Reshaping a minibinder against a Flammeovirga DUF4178 domain-containing protein

The binder covers a surface of mixed chemistry on its target, a DUF4178 domain-containing protein from Flammeovirga. A tryptophan, a phenylalanine and an isoleucine form a hydrophobic patch, beside strands and loops bearing aspartates and glutamates.

Target sequence: MEIQKFKQEEIETLLSLKGAVINDVVYHVWSNNTNEDEEYQCLDWLELRFEDKSRLTFTAGEESDGIKIVIFDIIEERKKLLEQFQGKIDIKSFRVIKMDIWADVINEKITEVKLTKIKEDFYANDEMIISFENDNQLKISLSHEDGLSVDVFEDEPPVINSLENYPDEDSDRKSYM

Starting binder, 73 residues: MNRKEAEFFLSLMDEYSGEFSPKELRFVFFLLRILVRKGGRPLSAEEKERLLERVKDDDKLREFVERIFDRIQ

Here is the predicted structure of the unmutated complex.
């Protein structure tokens, strides 16, 4: 499958996130209402909600070939599916800010968004990394099992002196764009 | 995806109820998502080939996918 790229509008939106604060996160997933054991368990839409009341929703595109920023209307999407599938296919939404993975990035200020540059004007849309003031990073990527995947990790400070005779307070200076 | 195609997909999911692992069910829903997003446009031969390649080593899931393709244009 060919590597896809972020659209220019998507890049501009992602760059505008510097300084923003996430205060809520919602997972939206497809579900089979007639058999709970067959519930879809992949992240289909990731909705980030910000302190300024704005929202940003990501999805894996057609065939999970790239992360897309979309306008997501949960009421309309649910209505369409419920009508099409006689009430048997639905979308369920979960507020997930109490999950351990999100505890480290909720209410923290975004310092940068890192994208993978393949060449001029080509930023691969198979992953992105959002960095926060507390040195945590949120990775949003394509799941190997379809849909989206999220992970949170902390950068390790570089080791400058193997003897550790002097504390080093330099922060990680990695930055991409 | 029209109502008759949706009804067929549902009936086939019901026929295979309890037979798919969680990983296989993720693919079933992935296929459903693709068909819904196509809005009734048929899958091209290339799209079908790519999807069948992803399930080539899973006889049961491949059978499900082939039955969907045979009925849903």
């Amino acid at each position: 499958m060919e590597i896809q790229k972020f659209k220019q509008e998507e890049i501009e939106t992602l760059l505008s996130l510097k300084g923003a604060v996430i205060n809520d996160v919602v997972y939206h997933v497809w579900s089979n209402n007639t058999n709970e054991d067959e519930e879809y368990q992949c992240l289909d839409w990731l909705e980030l909600r910000f302190e300024d009341k704005s929202r940003l929703t990501f999805t894996a595109g057609e065939e999970s070939d790239g992360i897309k920023i979309v306008i997501f209307d949960i009421i309309e999407e649910r209505k369409k599916l419920l009508e099409q599938f006689q009430g048997k296919i639905d979308i369920k939404s979960f507020r997930v800010i109490k999950m351990d993975i999100w505890a480290d990035v909720i209410n923290e200020k975004i310092t940068e968004v890192k994208l993978t540059k393949i060449k001029e004007d080509f930023y691969a849309n198979d992953e992105m990394i959002i960095s926060f003031e507390n040195d945590n990073q949120l990775k949003i990527s394509l799941s190997h099992e379809d849909g989206l995947s999220v992970d949170v990790f902390e950068d390790e400070p570089p080791v400058i002196n193997s003897l550790e005779n002097y504390p080093d307070e330099d922060s990680d200076r990695k930055s991409y764009m | 995806m029209n109502r008759k195609e949706a009804e067929f997909f549902l009936s086939l999911m019901d026929e295979y109820s309890g037979e798919f692992s969680p990983k296989e069910l993720r693919f079933v829903f992935f296929l459903l998502r693709i068909l819904v997003r196509k809005g009734g446009r048929p899958l091209s031969a290339e799209e079908k080939e790519r999807l069948l390649e992803r399930v080539k080593d899973d006889d049961k899931l491949r059978e499900f996918v082939e039955r969907i393709f045979d009925r849903i244009q």

All structures and binding effects here are computed, and none has been measured. Each round makes swaps in the binder and compares the result with the reference, the best design so far.

Round 1. What follows from L25R, F27R, F29V and R33F in helix 2? Prediction: The modelled interface deteriorates, and the start remains the reference. Phe33 packs against target Trp30, Asp44 and Trp45 but cannot keep arginine's salt bridge to Asp44 or hydrogen bond to Ser64. Val29 loses target Ser31, Asn32 and Tyr40, and Arg25 loses Glu38. A new bridge from Arg27 to target Glu145 apparently does not compensate.

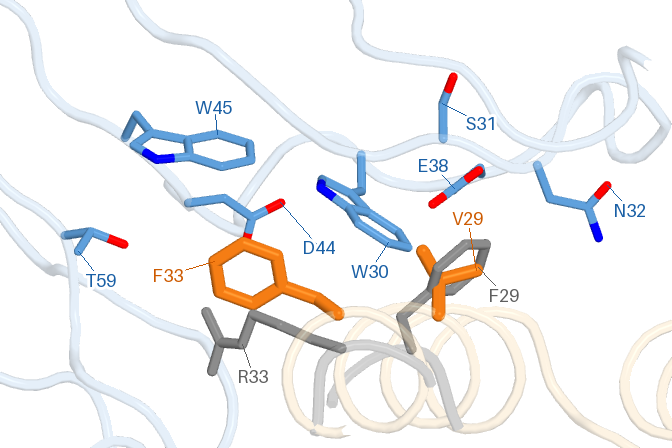
R33F and F29V, with old side chains gray, new ones orange, and target residues including Trp30, Asp44 and Trp45 blue. Here and below, any dashes link polar atoms that lie close in one sampled model; some don't hold up in repeat predictions, and the text doesn't count them.

Round 2. How do F29L and F30Y fare in the same helix? Prediction: The calculation favors them, and both enter the reference. Leu29 keeps only target Ser31 of phenylalanine's four partners, while Tyr30 keeps target Asp146 and gives up Glu63. Elsewhere, binder Leu10 gains target Gln86 and binder Pro22 gains target Tyr40, so the smaller leucine may let the binder settle differently.

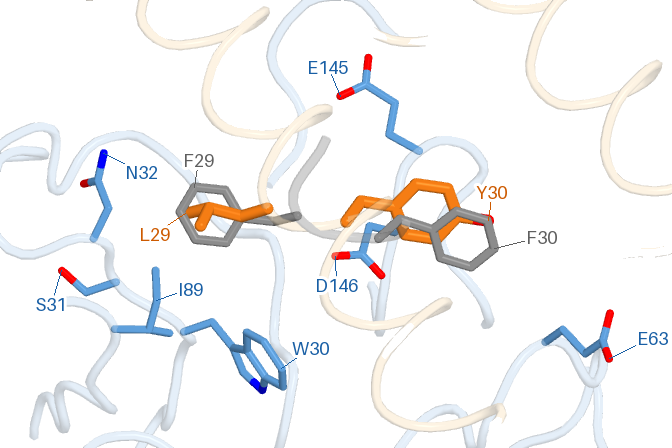
F29L and F30Y with target Trp30, Ser31, Glu63 and Asp146.

Round 3. What about A6S in helix 1 and R37E in helix 2? Prediction: This design is predicted to bind more tightly and becomes the reference. Ser6 stays against target Phe85 and adds a hydrogen bond to Gln84. Glu37 drops arginine's contacts with target Gly61 and Glu62, while binder Arg33 gains target Trp45 and Thr59. Either set of gains could account for the result.

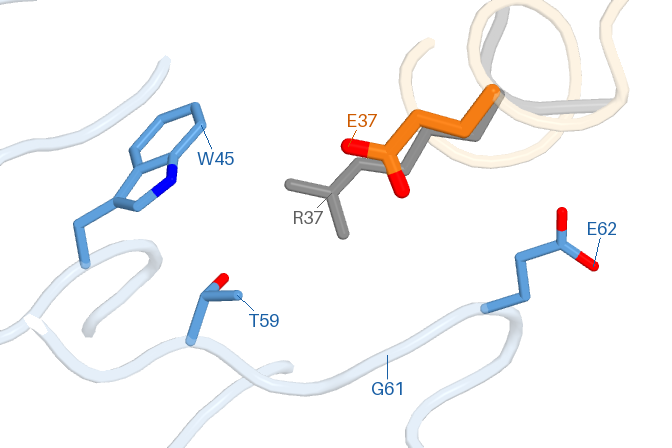
R37E with target Trp45, Thr59, Gly61 and Glu62.

Round 4. What does shortening two side chains, through E7D and L29V, do? Prediction: The pair is strongly disfavored and is dropped. Glu7 only grazes target Gln86 in the reference, while Leu29 rests on target Ser31. The variant has no reliable docked position. Valine, shorter and less suited to helices, is a plausible cause.

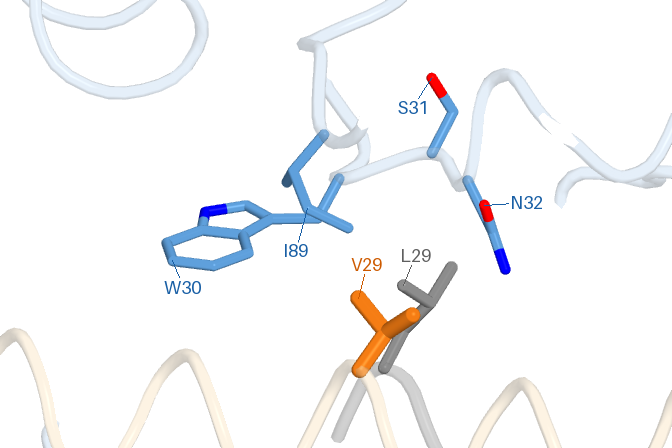
L29V with target Trp30, Ser31, Asn32 and Ile89.

Round 5. Where do S6T and L29Q lead? Prediction: The modelled interface deteriorates sharply, so the reference stands. Threonine adds a methyl group where Ser6 meets target Gln84 and Phe85, and glutamine puts a polar amide where Leu29 meets target Ser31. Crowding or lost packing could be responsible, but the variant's placement is uncertain.

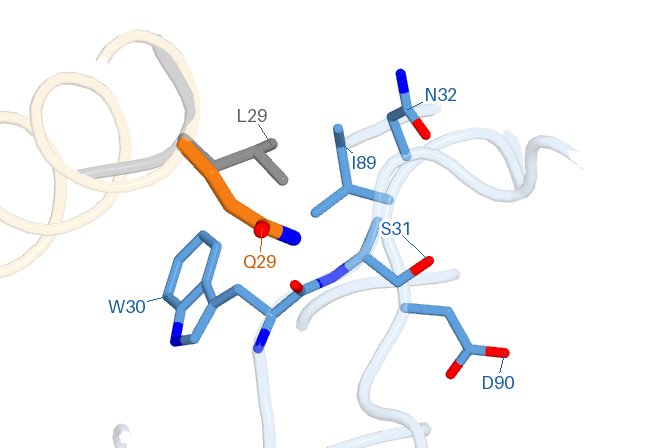
L29Q laid onto the earlier pose, with target Trp30, Ser31 and Asn32.

Round 6. What comes of L43F in a loop and R50Q in helix 3? Prediction: Binding is expected to weaken, and neither swap is kept. Arg50's salt bridge to target Glu63 fades to a glancing contact with neutral glutamine. Phe43 merely brushes that glutamate, where leucine has no steady partner. The lost charge pair is the likelier cause.

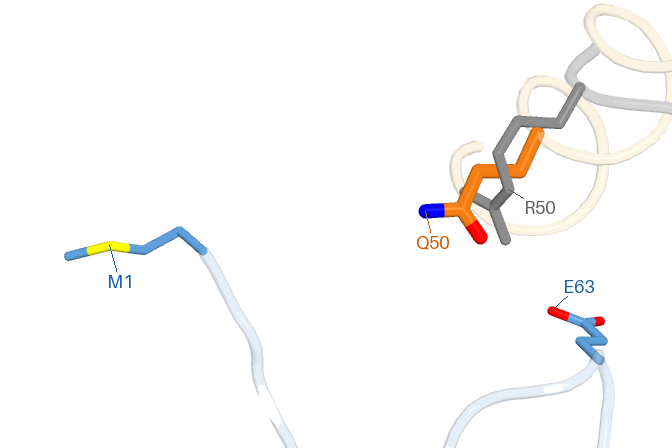
R50Q with target Met1 and Glu63.

Round 7. How does the binder respond to S6V, F8Y, Y30K and L51Q? Prediction: It is predicted to bind much more weakly, and the reference holds. Val6 lies against target Gln84 and Phe85 but lacks serine's hydrogen-bonding hydroxyl. Lys30 trades packing on target Asp146 for a hydrogen bond to Ser64, and binder Met1, Arg26 and Arg54 lose polar contacts. Positions 8 and 51 have no steady target partners before or after.

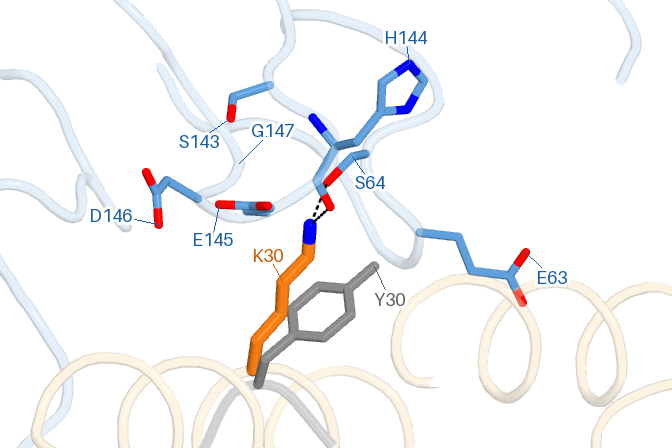
Y30K with target Ser64, Glu145 and Asp146.

Round 8. What is the effect of L10F, K23E, K38Q and R54N? Prediction: The calculation strongly disfavors the set, which is discarded. In the reference, Lys23 and Arg54 engage target Glu145, and Lys38 skims target Glu62. Removing their positive charges probably suits this acidic surface poorly, and Phe10 may crowd leucine's place against target Phe85. No dependable pose is available to check either idea.

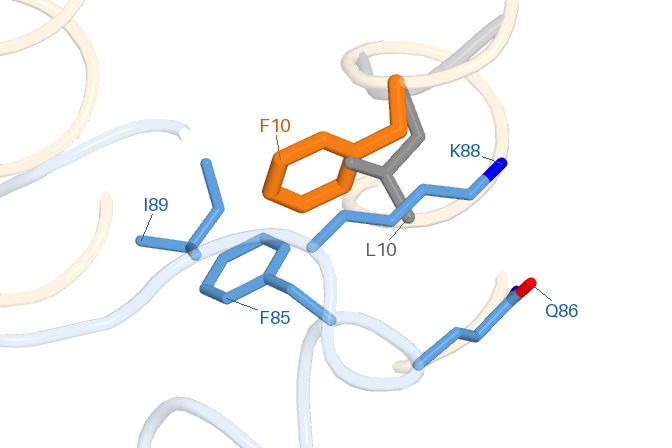
L10F overlaid on the earlier pose, with target Phe85, Gln86 and Lys88.

Round 9. What happens with R26Y and L29S in helix 2? Prediction: Much weaker binding is computed, and both are left behind. Tyrosine cannot reproduce Arg26's salt bridges to target Asp44 and Asp146, and serine offers target Ser31 less packing surface than leucine. Either loss might explain why the variant finds no convincing position.

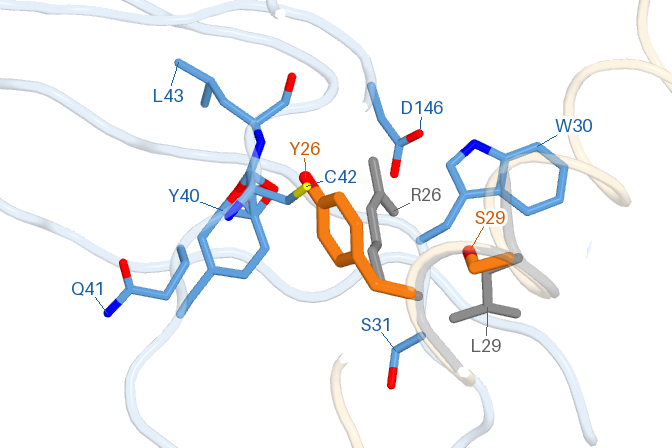
R26Y and L29S laid onto the earlier pose, with target Ser31, Cys42 and Asp146.

Round 10. How do D14Y and R26K compare with the reference? Prediction: The modelled interface deteriorates, so they are not adopted. Tyr14 replaces a salt bridge to target Lys88 with a hydrogen bond and packing. Lys26 leaves target Cys42, Asp44 and Asp146 for Tyr40 and Gln41. This suggests that arginine's broad guanidinium group matters beyond its charge, although the two swaps are not separated.

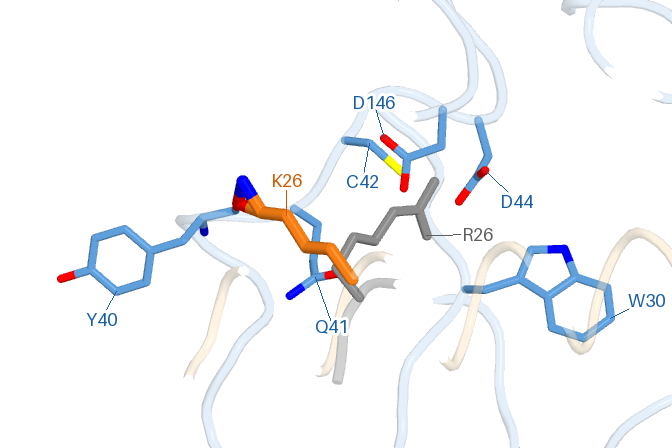
R26K with target Tyr40, Gln41, Asp44 and Asp146.

Round 11. What do the aromatic swaps L25Y, R26W, R33W and R54H bring? Prediction: They are heavily disfavored, leaving the reference unchanged. Leu25 hardly meets target Asn32, but the three arginines bond to target Asp44, Thr59, Glu145 and Asp146. Bulky, largely neutral rings probably cannot sustain that network, though the new contacts cannot be established.

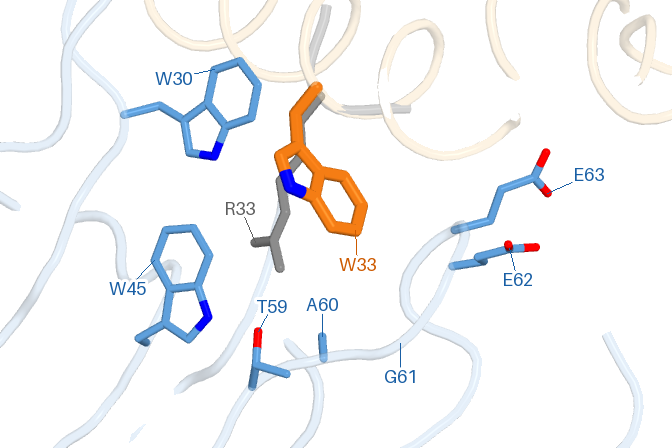
R33W overlaid on the earlier pose, with target Trp30, Trp45 and Thr59.

Round 12. What results from M1Q, R26Y, L32D and R33K? Prediction: The design is predicted to bind far more weakly and is set aside. Aspartate puts a charge where Leu32 nestles among target Trp30, Phe85 and Ile89, which is probably costly. Both arginines bridging to target Asp44 also change, as does the methionine against target Phe85. No trustworthy pose emerges, and no single swap can be blamed.

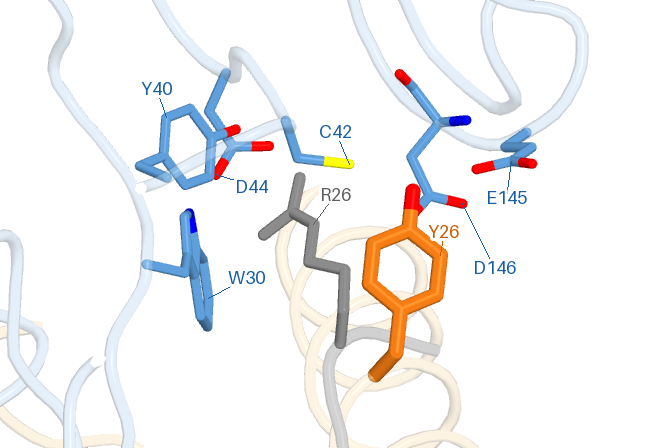
R26Y laid onto the earlier pose, with target Cys42, Asp44 and Asp146.

Round 13. How do R3K, D14E, E19Q and L25E fare together? Prediction: The modelled interface improves, and all four join the reference. In helix 2, Glu25 turns leucine's faint contact with target Asn32 into a hydrogen bond, a plausible gain since a carboxylate pairs well with an amide. Glu14 loses aspartate's salt bridge to target Lys88, and positions 3 and 19 still lack steady target contacts.

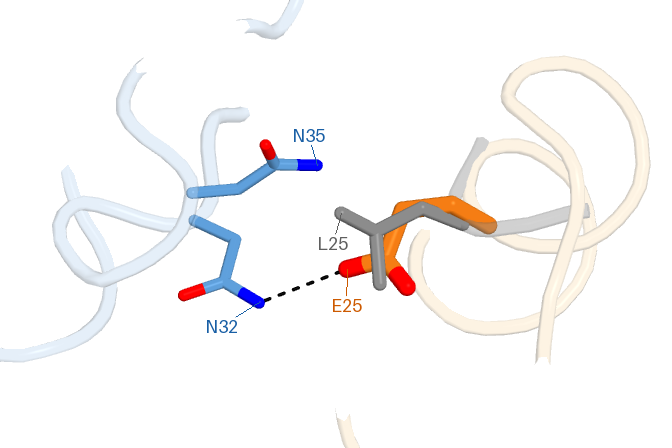
L25E with target Asn32 and Asn35.

Round 14. What do L32A in helix 2 and V55I in helix 3 change? Prediction: The calculation disfavors the pair, and neither is retained. Ala32 scarcely reaches target Trp30, Phe85 and Ile89, all of which leucine packs against. Position 55 has no steady target contact in either form, so an underfilled hydrophobic patch is the likelier explanation.

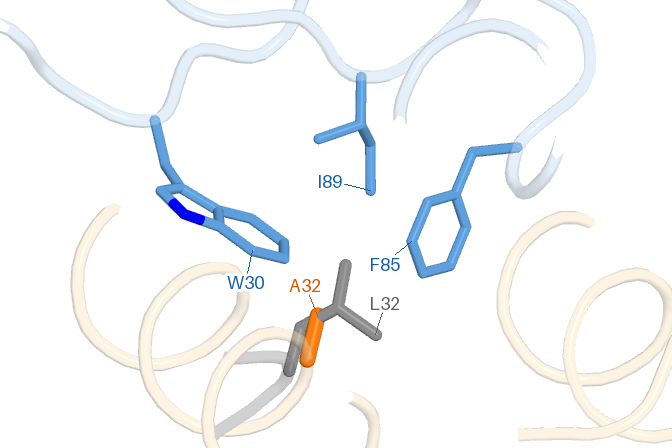
L32A with target Trp30, Phe85 and Ile89.

Round 15. What about L10F, R26L, I34A and R54A? Prediction: Far weaker binding is expected, and the reference stays. The swaps remove Arg26, which bridges to target Asp44, and Arg54, which bonds to the backbone of target Glu145. They also enlarge Leu10 beside target Phe85 and trim Ile34, which grazes target Glu63. The arginine losses may matter most, but the docking is too uncertain to tell.

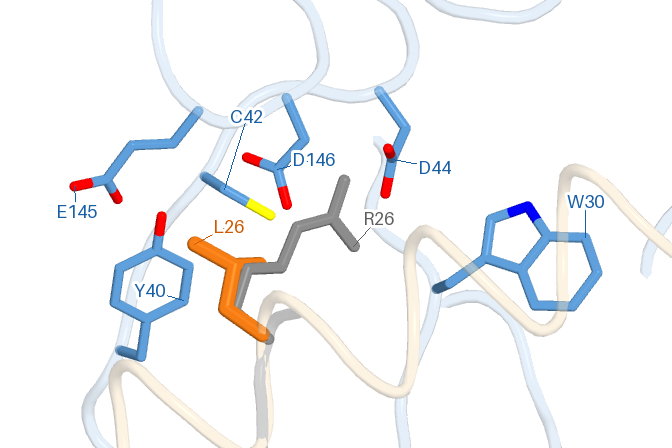
R26L overlaid on the earlier pose, with target Cys42 and Asp44.

Round 16. Where do K4E in helix 1 and S44T in a loop take the design? Prediction: Computed binding is about the same, and the reference is kept. Neither position steadily touches the target before or after, which may be why even a charge reversal is tolerated.

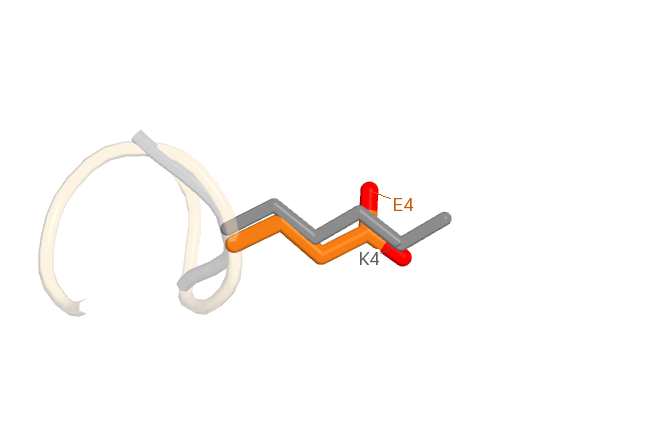
K4E, with no target residue near enough to draw.

Round 17. What follows from L10R and L32S? Prediction: The modelled interface deteriorates greatly, and both are rejected. Arg10 gains a hydrogen bond to the backbone of target Gln84 but loses Lys88. Ser32 hydrogen-bonds to target Trp30 but loses Ile89. Both still touch target Phe85, yet polar side chains seem poor replacements for leucines on this patch.

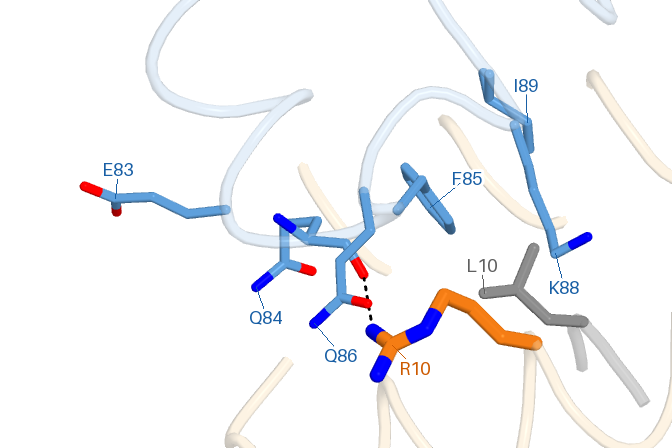
L10R with target Gln84, Phe85, Gln86 and Lys88.

The best design comes from round 13 and is predicted to bind far more tightly than the start, with a confidently modelled interface. It carries R3K, A6S, D14E, E19Q, L25E, F29L, F30Y and R37E.

Final binder: MNKKESEFFLSLMEEYSGQFSPKEERFVLYLLRILVEKGGRPLSAEEKERLLERVKDDDKLREFVERIFDRIQ

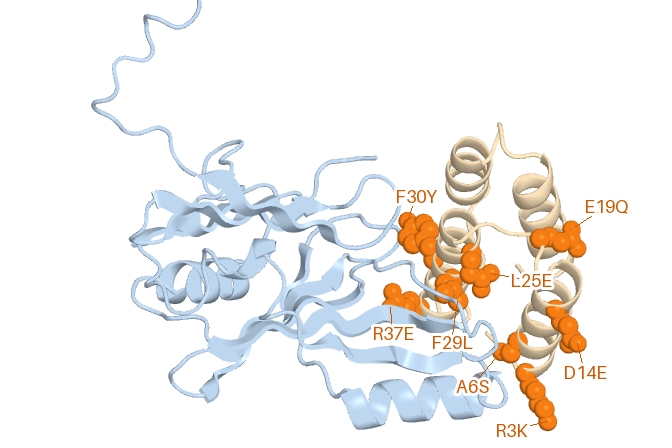
The final complex, with the target pale blue, the binder pale orange and side chains that differ from the start as orange spheres.

On the hydrophobic patch of target Trp30, Phe85 and Ile89, the predictions favor nonpolar cover from binder Leu10 and Leu32, with Val36 alongside and Leu29 on neighboring target Ser31. On the acidic surface they favor positive side chains: binder Arg26 and Arg33 for target Asp44, binder Arg50 for target Glu63, and binder Lys23 and Arg54 for target Glu145. Binder Ser6, Glu25 and Tyr30 appear to suit target Gln84, Asn32 and Asp146 respectively, though each arrives with other swaps. The combinations to avoid, by these calculations, replace those arginines or make the leucines at 29 and 32 smaller or polar.